# Side-chain edits in a minibinder for jasmonate O-methyltransferase

The target is jasmonate O-methyltransferase from lamiids, possibly a single domain of the enzyme.

Target sequence: MYTKLRPRTVSIADLGCSSGTNAFGAVSGIMKAIDCVRKKLRLQSPEYNIYLNDLPGNDFNAIFGSWPQHLQDLKKEMGEGFDGECFCNGVPGSFYERLFPTNSLHFVHSSYSLMWLSQVPRGAEENKRNIYLAPNTPPCVVKAYYEQFERDFETFLKCRAKELVTGGAMVLTILGRISEDPCSREGCHIWELLGLALSDLVEQVFLK

Starting binder: GSVTITIFFIKDDDGKLKFPVKVKDDDDDDDVEYFDPENGTLVKDPPVATLNEEKLRRLLRFLRQFLFF

Co-folded model of the target and the binder:
Amino acid sequence: MYTKLRPRTVSIADLGCSSGTNAFGAVSGIMKAIDCVRKKLRLQSPEYNIYLNDLPGNDFNAIFGSWPQHLQDLKKEMGEGFDGECFCNGVPGSFYERLFPTNSLHFVHSSYSLMWLSQVPRGAEENKRNIYLAPNTPPCVVKAYYEQFERDFETFLKCRAKELVTGGAMVLTILGRISEDPCSREGCHIWELLGLALSDLVEQVFLK
Amino acid sequence: GSVTITIFFIKDDDGKLKFPVKVKDDDDDDDVEYFDPENGTLVKDPPVATLNEEKLRRLLRFLRQFLFF
């Protein structure tokens, strides 16, 4: 991706960055990958705009306080050829809304954040926003959470598609599971029948 | 077991997202498959497809199997 664009300024966003000790991990990994490629192509190091997004309640001051040392450590690790300026920015807001100008980002990353819904589904009394429901959750509640996830995922993609440059890339990571207890729950039998009845061939292959 | 689902998007010249979806079994690093939105199947070689409403619905149905029980 970087090799096709060759921008002088590379804008990288991490959505749902939190504030822990590894808050810079994703953006640093992307910068390292770009630096590896630009060295092989014998190109100058670009400047970097780093955007760290989370909800406004996130401890951005912890992030800002630790950035100068992190940048110093990164420069030592990368070596003398890594000489482009790096600019760190906090971006408070929901990633279910627009966060960046149109055609402004080269790389977007989000790990383990899309399981958090924009809102608790209407009619759900659990008052929680993540999609990992208890095993005995009524099917109507499970369906409400899935439909909210559908709307949120579509909204997320529409916003990011506007904000990515042409040729820009996005990497999303979601933790899921394979059914691990096929014989102990009555829902398991119904689930297997529904999987086999789905016209999508993936579910039939997945359920073997 | 658990799986890590990694979704890659690239914005094309028409402003549309292209994707492969990588599915990795966390218990087996060599068991990597990709969702093919044209056929709705898992394949060993990463396909490239342009996201539209139908392919988005297929992707969402695919994700349902891993996220919602």
């Amino acid at each position: 991706m970087y090799t096709k664009l060759r921008p002088r300024t590379v804008s990288i966003a991490d959505l749902g960055c939190s504030s822990g000790t590894n808050a810079f991990g994703a953006v640093s990994g992307i910068m390292k990958a770009i630096d590896c490629v630009r060295k092989k192509l014998r190109l100058q190091s670009p400047e970097y705009n780093i955007y760290l997004n989370d909800l406004p309640g996130n401890d951005f001051n912890a992030i800002f306080g630790s950035w100068p040392q992190h940048l110093q450590d990164l420069k030592k690790e990368m070596g003398e050829g890594f000489d482009g300026e790096c600019f760190c920015n906090g971006v408070p807001g929901s990633f279910y809304e627009r966060l960046f100008p149109t055609n402004s980002l080269h790389f977007v990353h989000s790990s383990y954040s899309l399981m958090w819904l924009s809102q608790v589904p209407r009619g759900a009394e659990e008052n929680k926003r993540n999609i990992y429901l208890a095993p005995n959750t009524p099917p109507c509640v499970v369906k409400a959470y899935y439909e909210q996830f559908e709307r949120d995922f579509e909204t997320f993609l529409k916003c990011r598609a506007k904000e990515l440059v042409t040729g820009g890339a996005m990497v999303l990571t979601i933790l899921g599971r394979i059914s691990e207890d096929p014989c102990s729950r009555e829902g398991c039998h119904i689930w297997e029948l529904l999987g086999l009845a789905l016209s999508d061939l993936v579910e039939q292959v997945f359920l073997k | 077991g658990s799986v890590t689902i990694t979704i890659f998007f690239i914005k094309d010249d028409d402003g549309k997202l292209k994707f492969p979806v990588k599915v990795k079994d966390d218990d087996d690093d060599d068991d990597v498959e990709y969702f093919d939105p044209e056929n709705g199947t898992l394949v060993k070689d990463p396909p490239v497809a342009t996201l539209n409403e139908e392919k988005l619905r297929r992707l969402l149905r695919f994700l349902r199997q891993f996220l919602f029980f």

All structures and binding changes here come from computer prediction, and none has been measured.

## Step 1. Valine in place of Lys11

With valine in place of Lys11, the binder is predicted to hold the target about as tightly as the parent sequence, the best design so far, which stays unchanged. Lysine, on the binder's first strand, hydrogen-bonds to target Asn103 and the backbone of Ala161 and Leu164. Valine gives up these bonds but keeps the backbone pairing with target Gly167 and Gly168, and adds Val165 to its packing against Leu164 and Thr166. The lysine's polar tip seems dispensable.

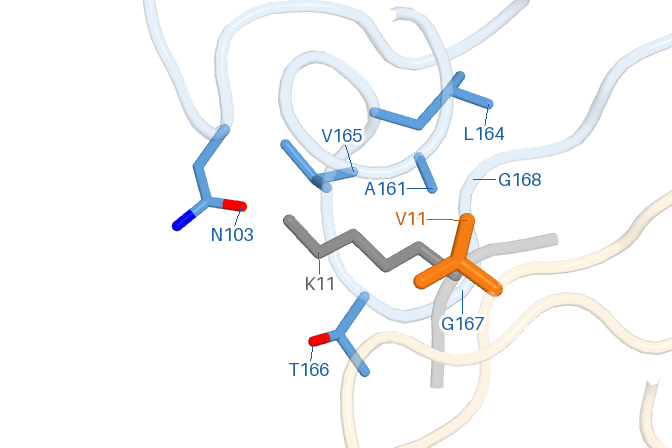
Valine (orange) in place of Lys11 (gray), with target residues in blue, including Asn103, Leu164 and Val165. In every panel, a dashed line is a polar contact in that particular model; the description keeps to bonds found in a majority of the models.

## Step 2. Glutamine in place of Lys24

Glutamine in place of Lys24 is a predicted improvement and is carried forward. This second-strand position loses a positive charge, but neither side chain touches the target consistently, so the contacts do not explain the gain.

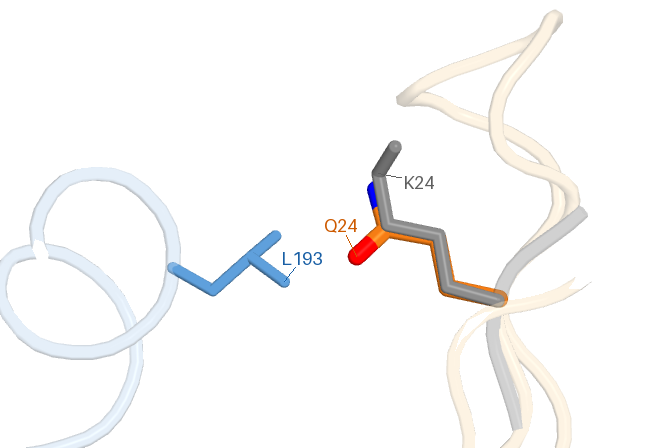
Glutamine in place of Lys24 near target Leu193, with the old binder overlaid on the new pose.

## Step 3. Valine in place of Leu67

Given valine in place of Leu67, the binder is predicted to bind worse, so leucine stays. From the binder's helix, leucine reaches target Ile131, Phe149 and Ile174, whereas valine reaches only Ile131. Binder Leu63 picks up Ile174, but Phe68 and Phe69 lose some packing. Valine is probably too short for this hydrophobic patch, and its branching close to the backbone also suits helices less well.

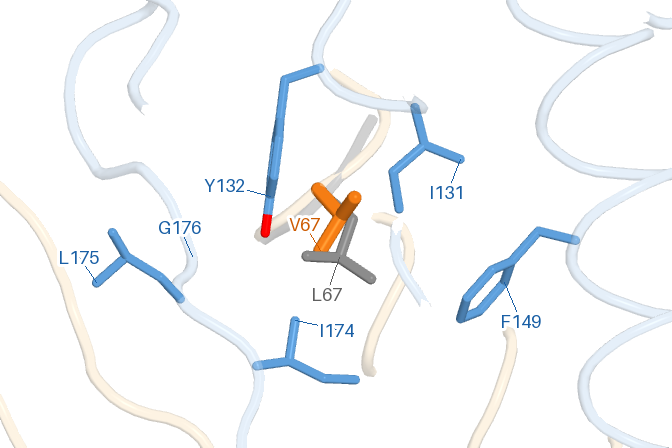
Valine in place of Leu67, beside target Ile131, Phe149 and Ile174.

## Step 4. Phenylalanine in place of Ile7

With phenylalanine in place of Ile7, the modelled interaction loses strength, and the edit is dropped. Both residues pair with the backbone of target Leu172, and the ring adds packing on Phe153, Leu172 and Ile174. However, the binder's Leu59, Leu63 and Phe68 lose contact with target Phe153, Phe149 and Val142, respectively. The larger side chain may gain its contacts by crowding the binder's own helix.

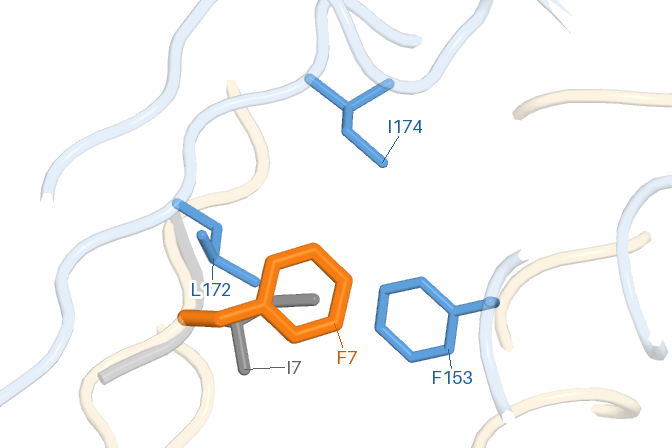
Phenylalanine in place of Ile7, beside target Phe153, Leu172 and Ile174.

## Step 5. Tyrosine in place of Ile5

Versus the parent sequence, the variant with tyrosine in place of Ile5 is predicted to be the weaker binder and is set aside. Tyrosine keeps this strand position's backbone bond to target Ile174 and adds packing on Gly176, but the binder shifts. Its Val3 leaves Gly176, Leu63 and Phe68 lose packing, and Phe69 finds target Leu133, Ala134 and Pro135. Again, an aromatic ring appears too bulky for this stretch of strand.

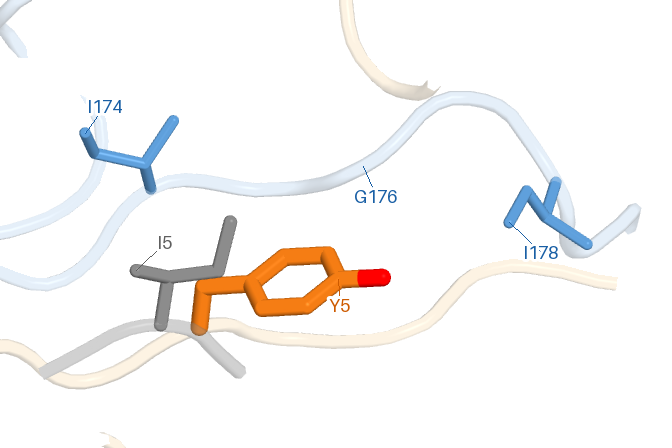
Tyrosine in place of Ile5, beside target Ile174, Gly176 and Ile178.

## Step 6. Serine in place of Phe68

The variant with serine in place of Phe68 is expected to bind less tightly, so phenylalanine stays. Just beyond the binder's helix, the ring lies against target Ile131, Val142, Tyr145, Tyr146 and Phe149. Small, polar serine makes no lasting contact, the binder moves, and its Leu67 and Phe69 also lose packing. The ring probably anchors this end of the binder in a largely aromatic patch.

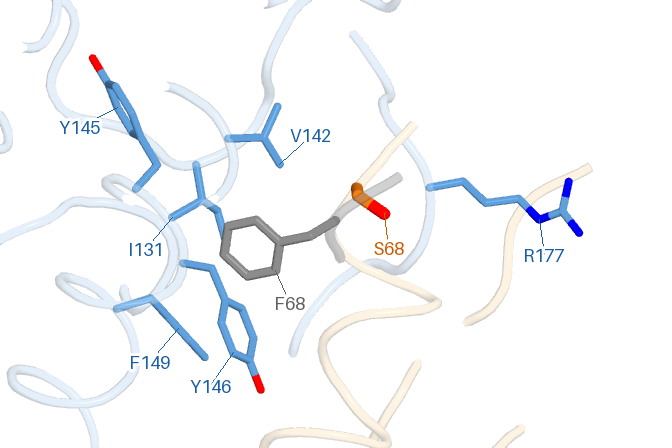
Serine in place of Phe68, with target Tyr145, Tyr146 and Phe149 among the residues shown.

## Step 7. Leucine in place of Lys11

Leucine in place of Lys11 is a neutral change in the prediction and is not adopted. Leucine loses the lysine's side-chain hydrogen bonds, packs against target Ala161 and Leu164, and preserves the backbone pairing with Gly167 and Gly168. As with valine, nonpolar contact seems to be an adequate substitute.

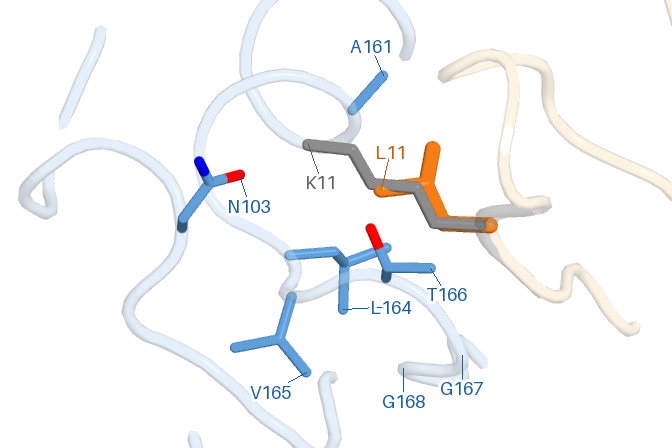
Leucine in place of Lys11, beside target Ala161, Leu164, Gly167 and Gly168.

## Step 8. Serine in place of Leu60

A binder given serine in place of Leu60 is predicted to bind worse, so leucine remains. Serine retains this helix position's backbone hydrogen bond to target Tyr146 and its contact with Glu150, but no longer reaches Phe149 or Phe153. Uncovering those rings is the likely cost. Binder Glu53 also comes close to target Glu154, where like charges may repel.

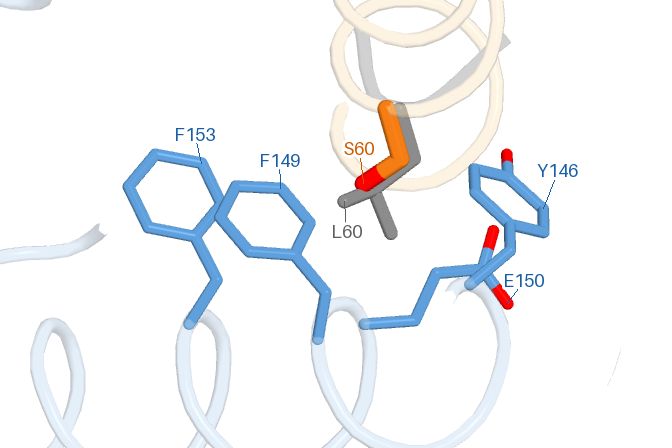
Serine in place of Leu60, facing target Tyr146, Phe149, Glu150 and Phe153.

## Step 9. Methionine in place of Phe9

Methionine in place of Phe9 weakens the computed interaction and is not kept. It preserves the strand's backbone bond to target Met170 and the packing on Leu157 and Met170, but misses Leu172. Binder Gly1 also loses its backbone bond to target Ile178. A flexible chain probably fills this hydrophobic site less completely than a broad ring.

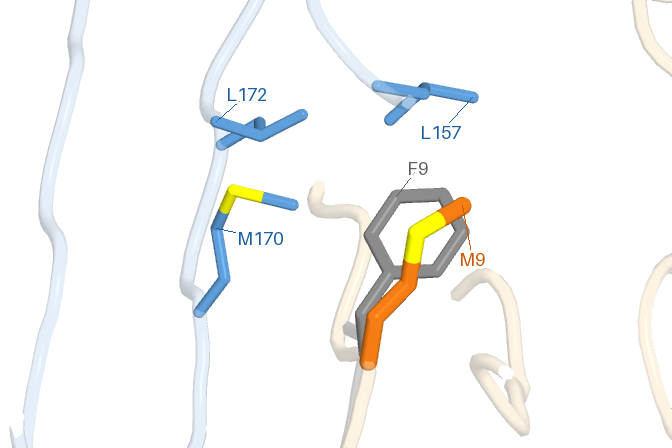
Methionine in place of Phe9, beside target Leu157, Met170 and Leu172.

## Step 10. Valine in place of Phe8

With valine in place of Phe8, the variant is predicted to bind as well as the parent sequence, which is retained. Phenylalanine rests on target Val171, Ala197 and Leu201, while valine only grazes Met170 and Val171, and the binder shifts. Although it adjoins Phe9 on the strand, this ring apparently contributes little.

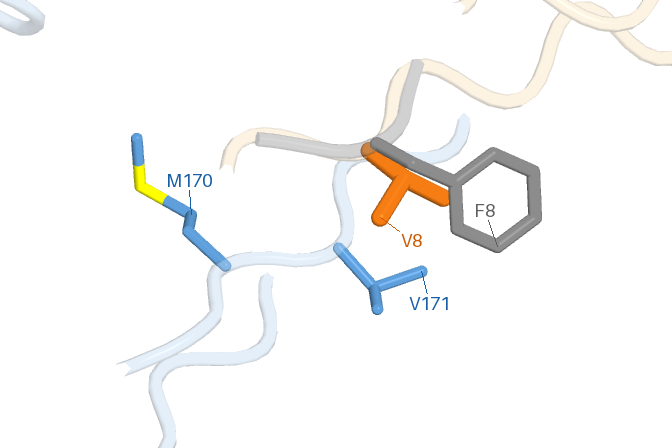
Valine in place of Phe8 near target Met170 and Val171, with the old binder overlaid on the new pose.

## Step 11. Threonine in place of Lys11

With threonine in place of Lys11, the binder is predicted to hold less tightly, so lysine stays. Threonine keeps the backbone pairing and trades the lysine's side-chain hydrogen bonds for others to the backbone of target Val165, Gly167 and Gly168. Its packing shrinks to Leu164, and binder Gly1 and Phe69 lose contacts. Since valine and leucine are tolerated, the position may need nonpolar surface, which lysine's long stem also supplies.

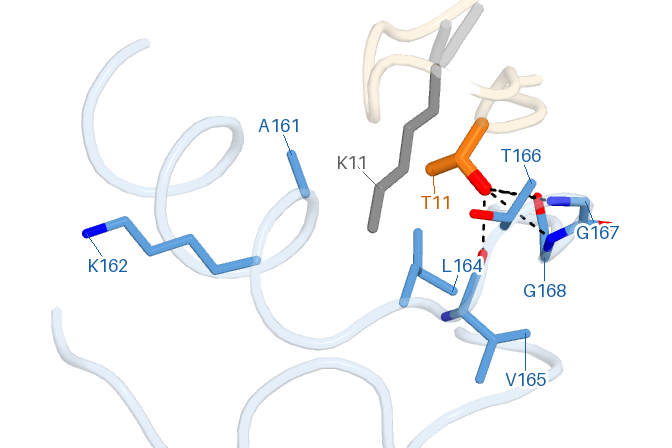
Threonine in place of Lys11, beside target Leu164, Val165, Gly167 and Gly168.

## Step 12. Arginine in place of Pro20

Arginine in place of Pro20 is a large predicted improvement and joins Gln24 in the parent sequence. Proline has no stable contact with the target, whereas arginine reaches from the binder's second strand to form a salt bridge with target Asp200. This charge pairing plausibly drives the gain, though removing proline, a poor strand former, may also help.

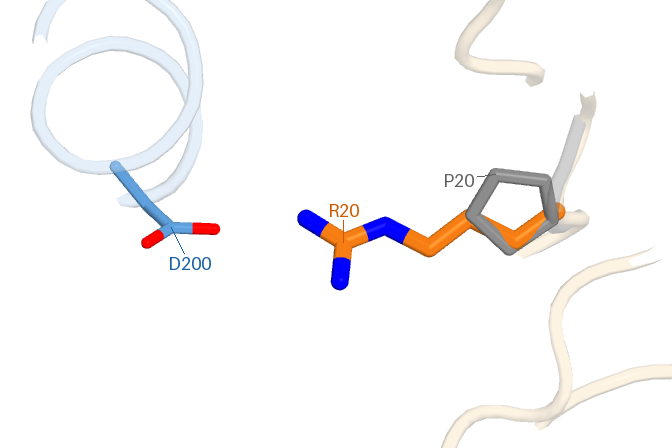
Arginine in place of Pro20, with target Asp200.

## Step 13. Isoleucine in place of Phe66

Given isoleucine in place of Phe66, the binder is expected to bind no differently, and the edit is not adopted. The phenylalanine, in the binder's helix, engages target Arg177 through a backbone hydrogen bond. Isoleucine merely brushes Gly176 and Arg177, suggesting that neither that bond nor the ring is essential.

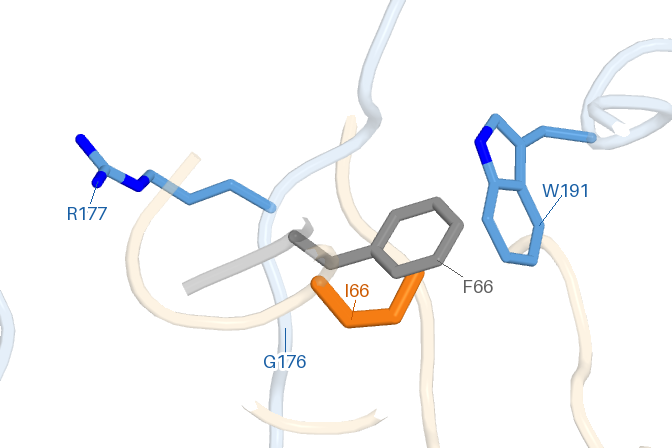
Isoleucine in place of Phe66, with target Gly176, Arg177 and Trp191.

## Step 14. Tyrosine in place of Phe8

With tyrosine in place of Phe8, the modelled interaction keeps its strength, and the parent sequence stands. Both rings lie against target Val171 and Ala197, and the hydroxyl adds no hydrogen bond to the target. Together with the valine result, this suggests a permissive position.

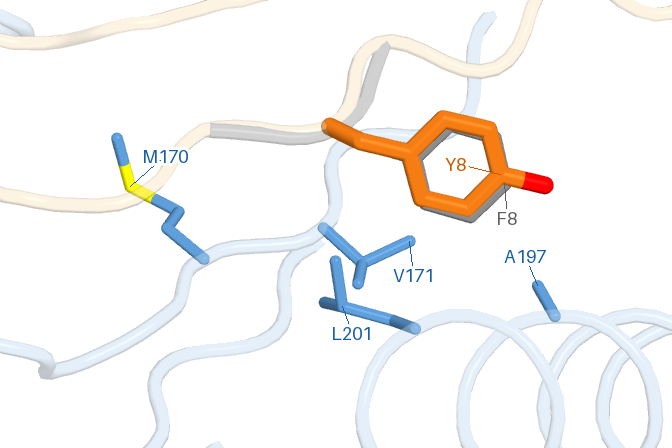
Tyrosine in place of Phe8, with target Val171 and Ala197 among the residues shown.

## Step 15. Asparagine in place of Phe69

The variant with asparagine in place of Phe69 is predicted to be an equally good binder and is not carried forward. The terminal phenylalanine packs against target Arg177 and Ile178, while asparagine scarcely meets Arg177. Unlike the neighboring Phe68, this ring lies on a partly polar loop, where its packing seems to matter little.

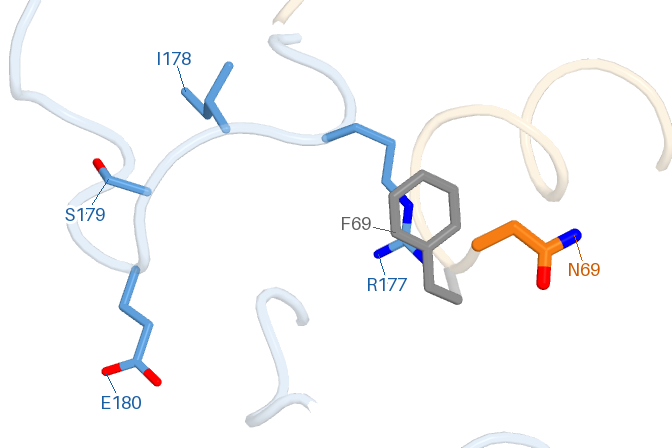
Asparagine in place of Phe69, beside target Arg177, Ile178, Ser179 and Glu180.

## Step 16. Methionine in place of Arg61

With methionine in place of Arg61, the binder is expected to hold about as tightly as the parent sequence, so arginine stays. Either side chain only skims target Tyr146 from the binder's helix. The positive charge has no partner on the target, which probably explains why removing it costs nothing evident.

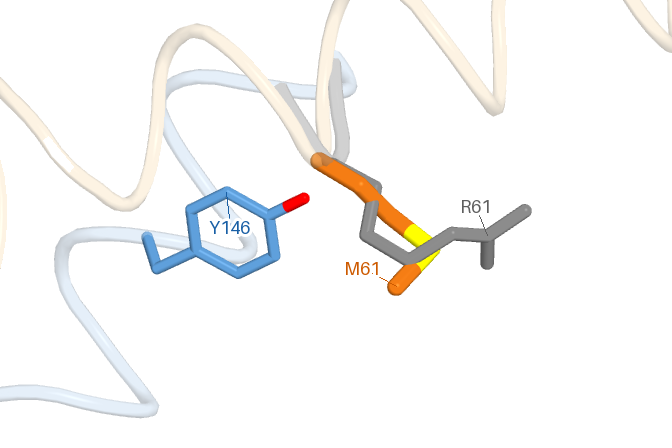
Methionine in place of Arg61, near target Tyr146.

## Step 17. Asparagine in place of Leu51

Asparagine in place of Leu51 is a large predicted setback and is discarded. Leucine, in a loop before the binder's helix, only lightly touches target Leu157, and asparagine makes no persistent contact. That small loss hardly explains the result. Binder Leu56, however, leaves target Phe153 and Glu154 for Leu157, so Leu51 may help position the helix, a role that a polar residue would fill poorly.

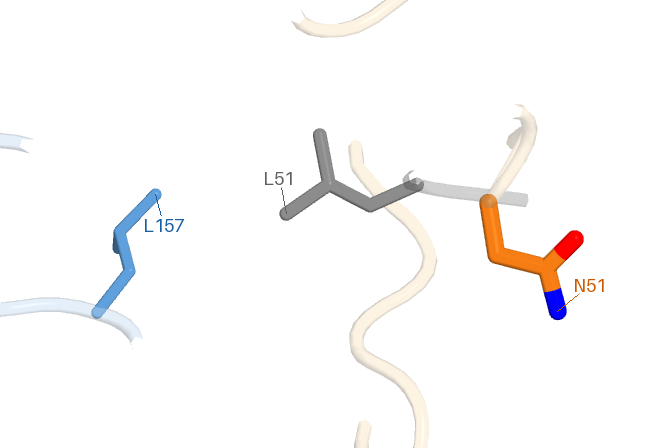
Asparagine in place of Leu51, near target Leu157.

## The resulting design

The best design carries glutamine in place of Lys24 and arginine in place of Pro20. It is predicted to bind far better than the starting binder, with a confidently modelled interface.

Final binder: GSVTITIFFIKDDDGKLKFRVKVQDDDDDDDVEYFDPENGTLVKDPPVATLNEEKLRRLLRFLRQFLFF

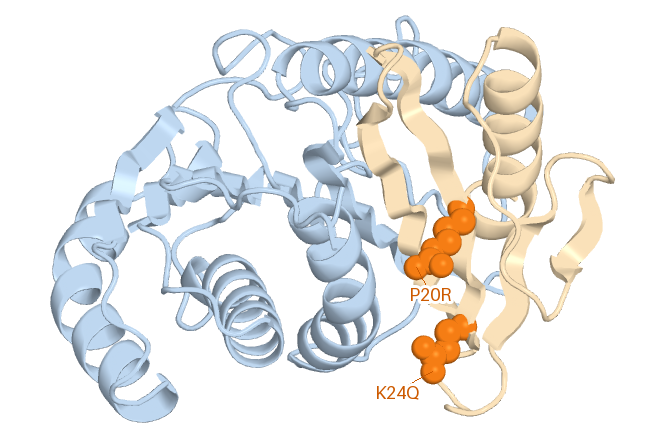
The whole final complex, with the target pale blue, the binder pale orange and the changed side chains as orange spheres.

## What the predictions favor

The predictions favor a binder whose first strand pairs, backbone to backbone, along the target's Gly167 to Ile178. On that strand, they prefer isoleucine to aromatic rings at positions 5 and 7, and phenylalanine to methionine at 9. Position 11 accepts lysine, valine or leucine, but is predicted to fare worse with threonine.

The target's hydrophobic surface around Ile131, Tyr146, Phe149 and Phe153 is best served by large nonpolar side chains, namely binder Leu60, Leu67 and Phe68. Avoid shrinking these, and avoid making Leu51 polar despite its faint contact. Binder positions 8, 61, 66 and 69 tolerate the replacements tried.

The largest predicted gain comes with binder Arg20 opposite target Asp200. Glutamine at binder position 24 is also favored, for reasons the contacts do not reveal.